Changing a minibinder against a rust fungus ferroxidase

A tryptophan on a beta strand marked this site on the ferroxidase of Puccinia coronata f. sp. avenae, offering a broad aromatic face beside a proline and two arginines. A helical minibinder of 94 residues lay across it. Every structure and binding outcome described here was a computer prediction, not a measurement.

Target sequence: MTLGHNQPSLPSDSHMKRVYFSSHSCPPPSFTASNLDIQEFHQISDQTLDSLSEILERLVELDHPKVTGWDVDYSSGVMNFSLGDHGTYVLNKQPPNKQIWLSSPFSGPKRFDYDKEQKCWFYGREGSELMSLLRTEIDKILEDNSFSSLLTHHS

Starting binder sequence: MQTAEELLEEFSREKDRLLREFLAKGGDKGPEEFAERLKAAFAEFRRKVKALGLSKAEAGAMIQAAEIEIEDIGEDYENLEPYMKAVLKPFFKQ

Modelled complex:
């Protein structure tokens, strides 16, 4: 199902339904929110944000003409990644929901759950994955694969 | 002088008041007016938070909380979803 059309049959109901999107993409992957205990949540979310912070610190230190004025600050579970005039990402741990919240300066707020089997943070409403979203948006600004390369070689 | 938490509570109360007014009209009349008033309330909230001199992290977290409250309206009321996206979109970078 590559160009899905989903029409719930509620003919007399005033509730809105989602119009389908025409797209070149494959159907989104199926993600399942795992039932994390709080200790697992902190371990996994801290690992994610610590790793991302290291990658972004390397990105802003590159001798790259488009990263001038970029900066990353990560403390107390909140990350601010500033892209100069392009805006600022805010990533925040949300322990009561066991989520990572993102505010993208390009696409707005997202609330990510974790899938332990696929080992990724995903936003179920959009079917998007956290690192893929960041890769897509940041690569567009850089107009090269400098961020993608850092993500691939980080470990 | 108000704290960031008091500003967020004030925004949340105004958002709830505006939503209750919209729903009292039957939940299908005037979604554009509701969105315009909510956008103005959000813009005022953003201005007040930025005037507090908070760290980037503190200001970002407060603004994010308000963004999530707006998005939640679109999750709760499907007919409002495109209007809630329109409320937030002017604050995105193009």

The binder's third helix ran from the target's Val78, past Trp101 and Pro109, to Arg111 and Arg125. Its fourth helix reached the target loop from Pro105 to Gly108. Each trial changed the best design so far and was compared with it.

Trial 1. Ala57 to Lys, in the binder's third helix, was predicted to destabilize the complex. The alanine had rested against the target's Val78, and with lysine the model found no reliable binding arrangement. A long, charged side chain probably suited this small nonpolar contact poorly, so alanine stayed.

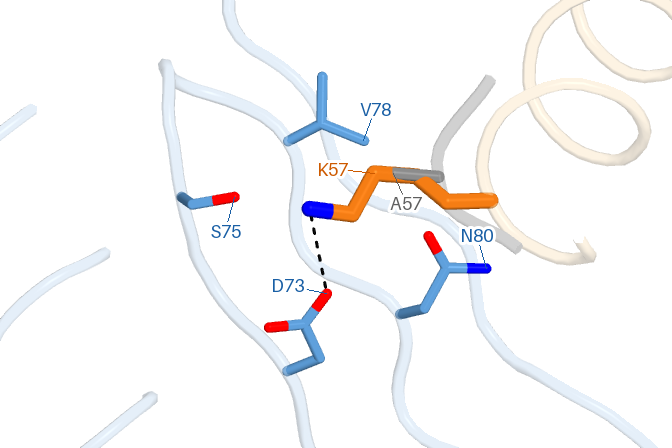
Ala57 to Lys near the target's Asp73, Val78 and Asn80, with the old side chain gray, the new one orange and target residues blue. The close-ups each come from a single predicted structure, whose polar contacts are dashed; the description keeps to bonds found in a majority of the models.

Trial 2. Ile68 to Phe, further along that helix, was predicted to be tolerated, with no clear gain. The ring kept isoleucine's contacts with the target's Trp101, Pro109 and Arg111 and added Lys110. However, the binder's Gln64 lost its packing and backbone hydrogen bond with Trp101 while settling against the target's Ser103. These effects may have cancelled, and the change was not kept.

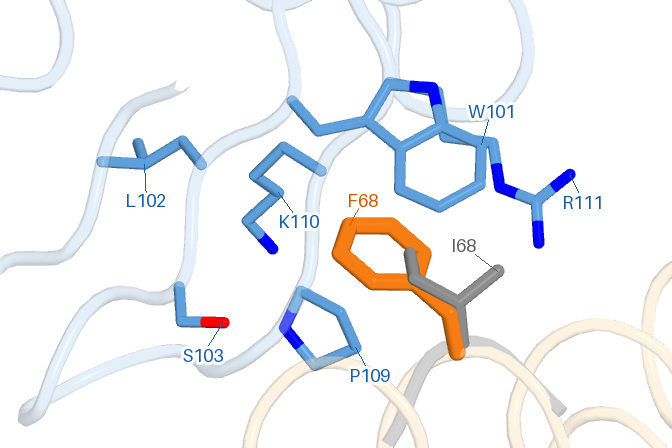
Ile68 to Phe among the target's Trp101, Pro109, Lys110 and Arg111.

Trial 3. Gln64 to His, also in the third helix, was predicted to be severely damaging. Glutamine had lain against the target's Trp101 and hydrogen bonded to Ser103 and to the backbone of Val90 and Trp101. The variant could not be placed with confidence and was dropped. A rigid ring probably could not reproduce the reach and bonding geometry of the flexible amide.

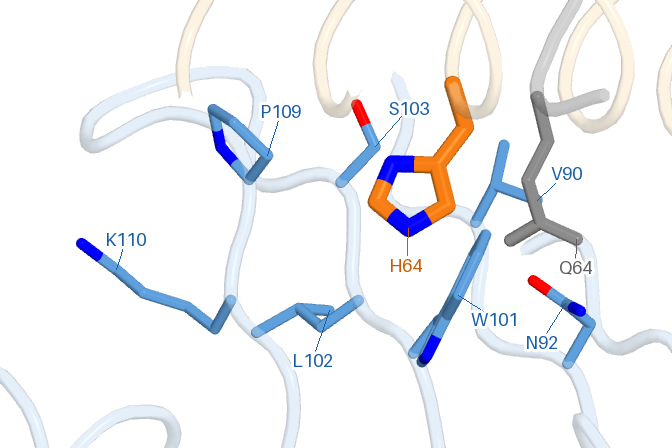
Gln64 to His beside the target's Val90, Trp101 and Ser103.

Trial 4. Glu67 to Asp, one turn away, was predicted to destabilize the complex greatly. Glutamate had hydrogen bonded to the target's Ser103 and leaned on Pro109, whereas aspartate gave no dependable model of binding. Since the charge was the same, losing one methylene of reach was the likely cause. Glutamate remained.

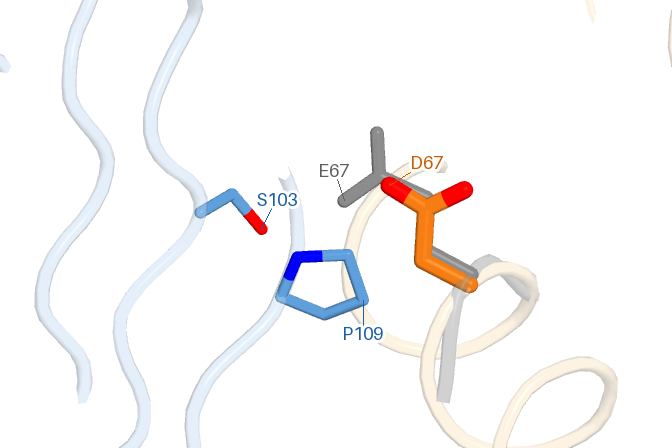
Glu67 to Asp, laid onto the earlier design's pose, with the target's Ser103 and Pro109.

Trial 5. Glu78 to Lys and Asn79 to Tyr, made together in the binder's fourth helix, were predicted to be damaging. Neither original residue had touched the target consistently, yet the binder's placement became uncertain. The contacts did not explain this, and neither change could be blamed alone. Both were discarded.

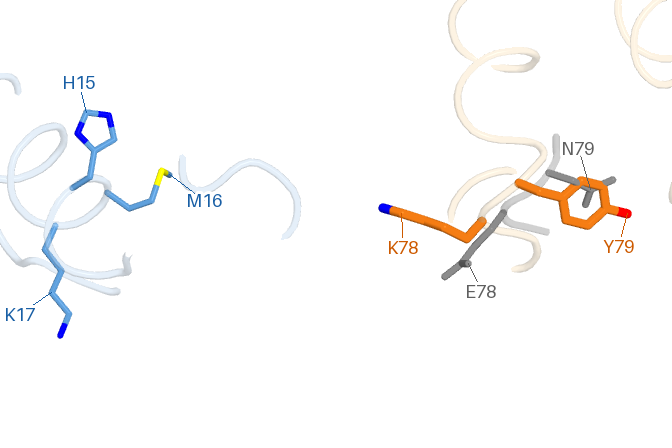
Glu78 to Lys and Asn79 to Tyr, with the target's His15, Met16 and Lys17.

Trial 6. Ala57 to Glu was predicted to be highly damaging. As with lysine, alanine's contact with the target's Val78 gave way to an unreliable model. With both charges disfavored, the position seemed to need something small or uncharged, and the target's nearby Asp73 may have added repulsion for glutamate. Alanine stayed again.

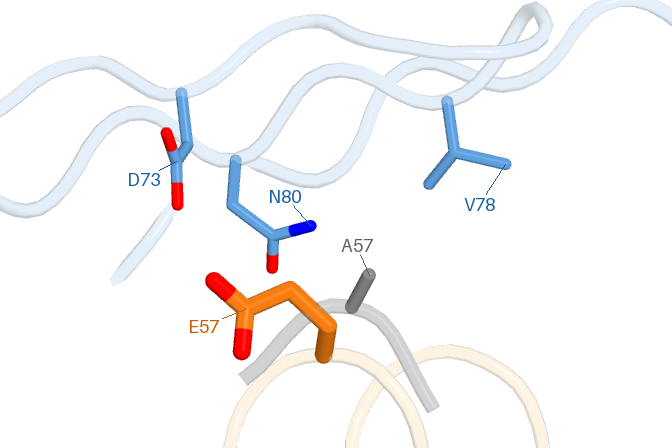
Ala57 to Glu near the target's Asp73, Val78 and Asn80.

Trial 7. Lys89 to Glu, in the fourth helix, was predicted to stabilize the complex greatly. Neither side chain made lasting contact with the target, and the binder's Ile68 even lost its contact with the target's Pro109, so the contacts offered no explanation. A more negative binder might have suited the site's basic residues at long range, but that was conjecture. This became the best design so far.

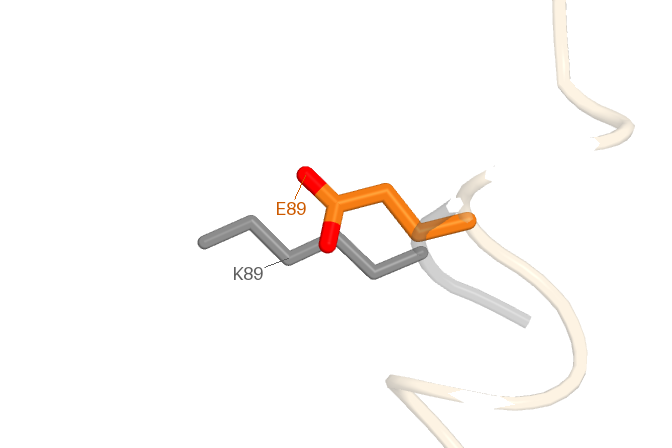
Lys89 to Glu, with no target residue close enough to be drawn.

Trial 8. Glu71 to His, in the binder's third helix, was predicted to be advantageous. In the best design so far, glutamate had only packed against the target's Pro109. Histidine kept that contact and both touched and hydrogen bonded to the target's Tyr123, while the binder's Ile68 regained Pro109. A compact polar ring plausibly fitted well between proline and tyrosine. The change was carried forward.

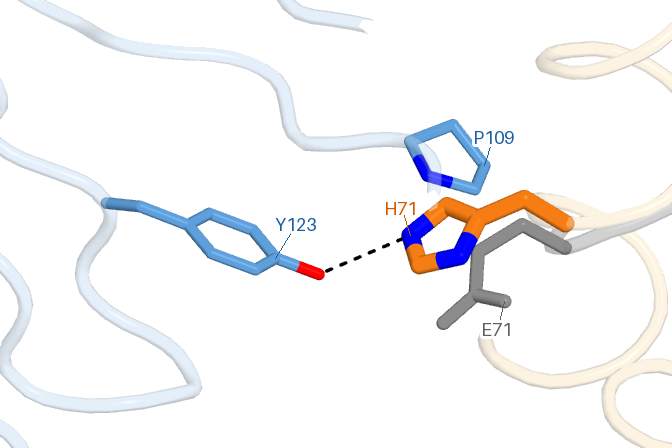
Glu71 to His with the target's Pro109 and Tyr123.

Trial 9. Glu75 to Met, one turn further on, was predicted to destabilize the complex severely. Glutamate had formed a salt bridge with the target's Arg111, hydrogen bonded to Tyr123 and lain against Arg125. Methionine left no trustworthy bound structure and was rejected. It offered similar length without the carboxylate, which suggested that this basic patch needed a charged partner.

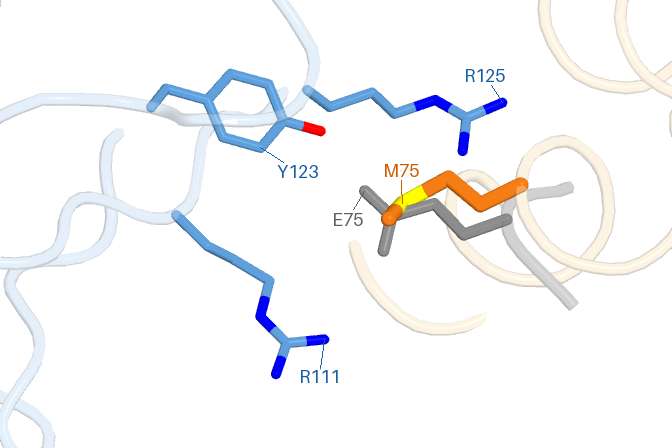
Glu75 to Met facing the target's Arg111, Tyr123 and Arg125.

Trial 10. Ala61 to Ile, in the third helix, was predicted to be very damaging. Alanine had only grazed the target's Val78 and Asn92, and with isoleucine no convincing complex emerged. Light contact need not mean spare room, and the branched side chain probably held the helix away from the strands. Alanine was retained.

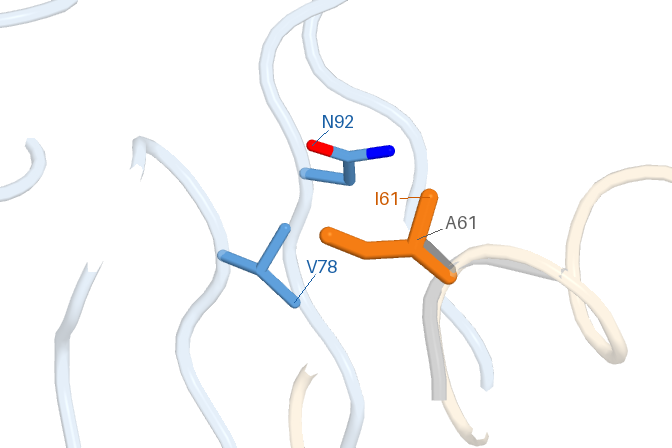
Ala61 to Ile, laid onto the earlier design's pose, with the target's Val78 and Asn92.

Trial 11. Ile68 to Phe, now in a binder carrying Glu89 and His71, was predicted to be advantageous. The ring added the target's Leu102 and Lys110 to isoleucine's contacts with Trp101, Pro109 and Arg111. The binder's Lys56 gained contact with the target's Asp73, while its Glu67 slipped off Pro109. Unlike in trial 2, the binder's Gln64 lost nothing, which may have let the broader packing pay off. Phenylalanine joined the best design so far.

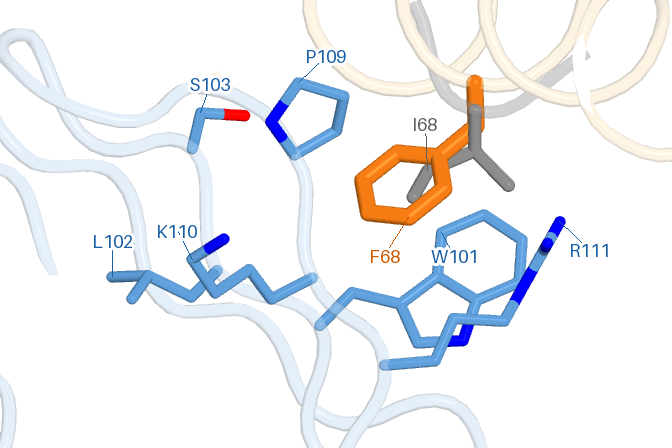
Ile68 to Phe with the target's Trp101, Leu102, Pro109, Lys110 and Arg111.

Trial 12. Ala65 to Glu, in the third helix, was predicted to leave the complex about as stable as before. Alanine had had no regular partner, whereas glutamate hydrogen bonded to the target's Gln94. Elsewhere, the binder's Glu81 lost its salt bridge with the target's Arg125, and its Phe92 lost contact with Ser107. Those losses may have offset the new bond, and the change was set aside.

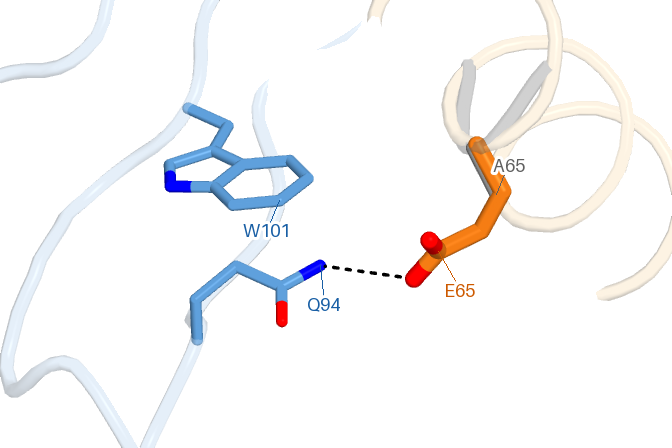
Ala65 to Glu near the target's Gln94 and Trp101.

Trial 13. Gln64 to Ser was predicted to be strongly destabilizing. Serine still hydrogen bonded to the target's Ser103 and touched Val90, but glutamine's two backbone hydrogen bonds and its packing on Trp101 were gone. The binder shifted, and its Lys56 and Ala57 left the target's Asp73 and Val78. Taken with the histidine result, this suggested that polarity alone could not replace glutamine's long amide, which was kept.

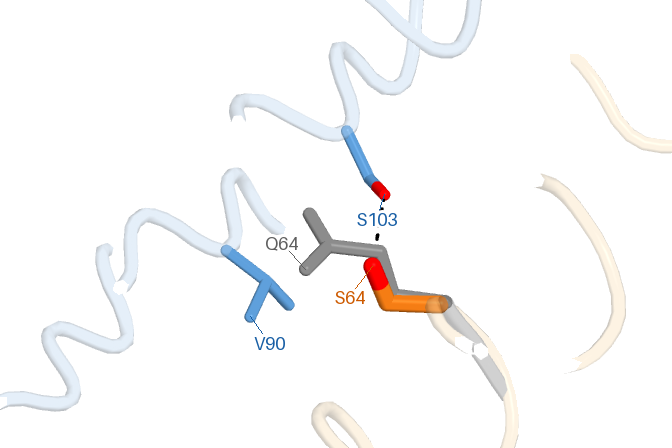
Gln64 to Ser, with the old binder laid onto the new pose, beside the target's Val90 and Ser103.

Trial 14. His71 to Arg was predicted to be severely damaging. Histidine had been resting on the target's Pro109, and arginine yielded no credible docking. A long cation was probably unwelcome near the target's Lys110 and Arg111, where both glutamate and histidine had been accommodated. Histidine stayed.

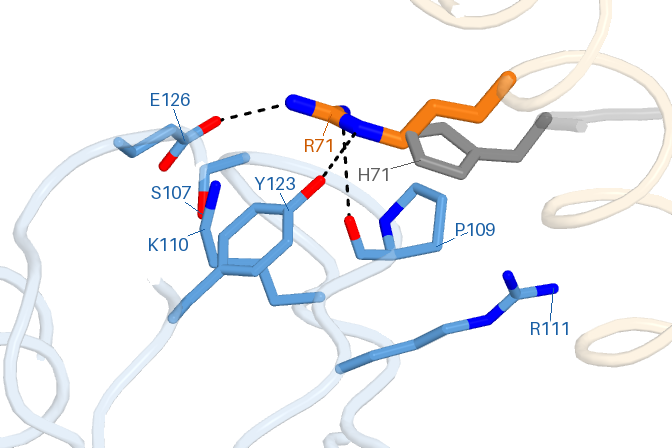
His71 to Arg near the target's Pro109, Lys110, Arg111 and Tyr123.

Trial 15. Ala59 to Leu and Ala65 to Glu, both in the third helix, were together predicted to stabilize the complex. Glutamate again bonded to the target's Gln94, and the binder's Glu67 recovered its contact with Pro109. Position 59 made no persistent target contact before or after. Since Glu65 alone had been neutral in the same background, leucine appeared to make the difference, by itself or in combination, perhaps by steadying the binder's fold. Both changes were kept.

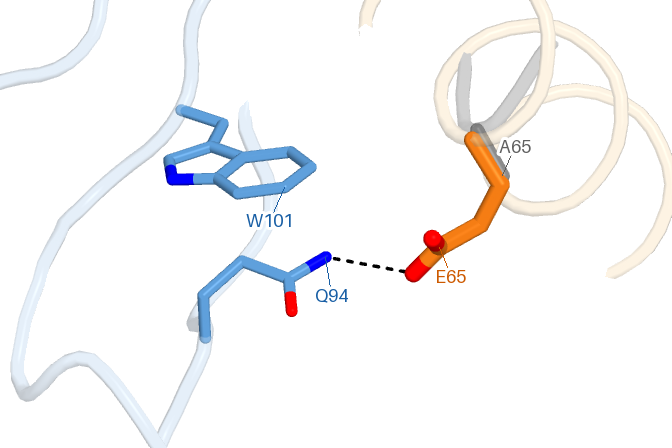
Ala65 to Glu, one of the two changes, with the target's Gln94 and Trp101.

Trial 16. Lys93 to Arg, in the binder's terminal loop, was predicted to be tolerated. Lysine had touched the target's His86 and Phe106, while arginine touched only His86, and the binder's Glu67 and Phe92 both lost contact with Pro109. This edge of the interface seemed to accept either long, basic side chain. Without a gain, lysine remained.

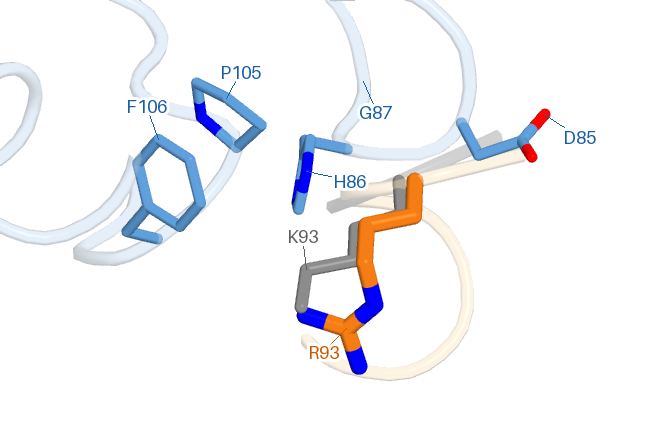
Lys93 to Arg near the target's His86 and Phe106.

Trial 17. Phe68 to Met was predicted to make little difference. Methionine held on to the target's Trp101, Pro109 and Arg111 but gave up Leu102 and Lys110. A flexible hydrophobic chain apparently covered the center of this patch about as well as a ring did. Phenylalanine was retained.

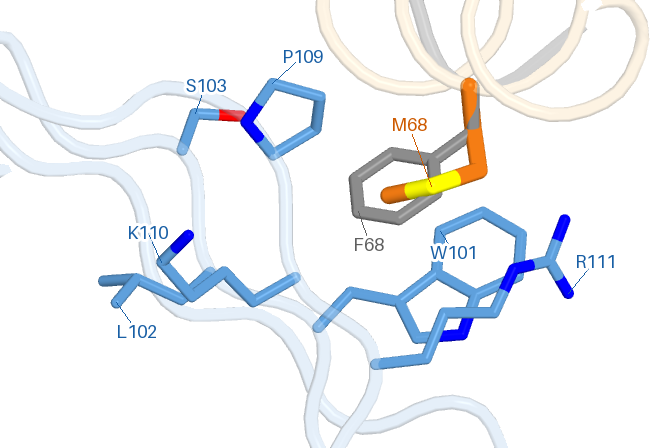
Phe68 to Met among the target's Trp101, Leu102, Pro109, Lys110 and Arg111.

The best design overall came from trial 15 and was predicted to bind far better than the start, with a confidently modelled interface. It carried Ala59 to Leu, Ala65 to Glu, Ile68 to Phe, Glu71 to His and Lys89 to Glu.

Final binder sequence: MQTAEELLEEFSREKDRLLREFLAKGGDKGPEEFAERLKAAFAEFRRKVKALGLSKAELGAMIQEAEFEIHDIGEDYENLEPYMKAVLEPFFKQ

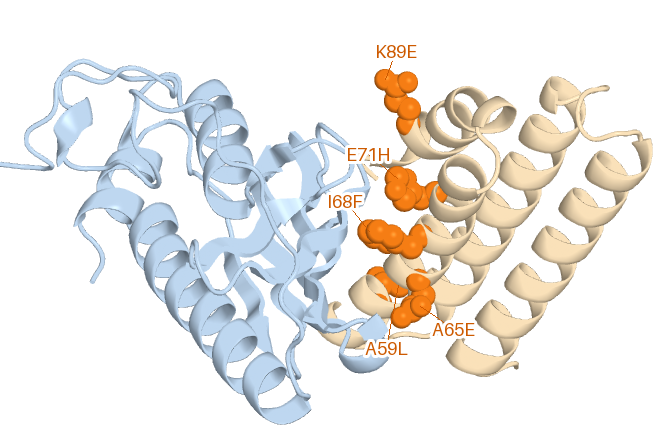
The final complex, with the target pale blue, the binder pale orange and the side chains that differ from the start as orange spheres.

The predictions favored a binder whose third helix carried the interface. They called for glutamine at 64 to reach the target's backbone at Val90 and Trp101, and for glutamate at 67 to reach Ser103. Binder position 68 suited a large hydrophobic residue, phenylalanine or methionine, over the target's Trp101 and Pro109, and position 71 suited histidine between Pro109 and Tyr123. The target's Arg111 and Arg125 were met by the binder's acidic Asp72, Glu75 and Glu81, of which only Glu75 was tested. The binder's Leu88 and Phe92, also untested, covered the target's Pro109 and the loop before it. Away from the contacts, the predictions favored glutamate at 89 and leucine at 59 paired with the interface's Glu65.

They disfavored long, charged residues at binder position 57 and added bulk at 61, where alanines let the helix lie close to the target's Val78. Also to be avoided, on these predictions, were histidine or serine at 64, a shorter acid at 67, arginine at 71, loss of the acid at 75, and the pairing of lysine at 78 with tyrosine at 79.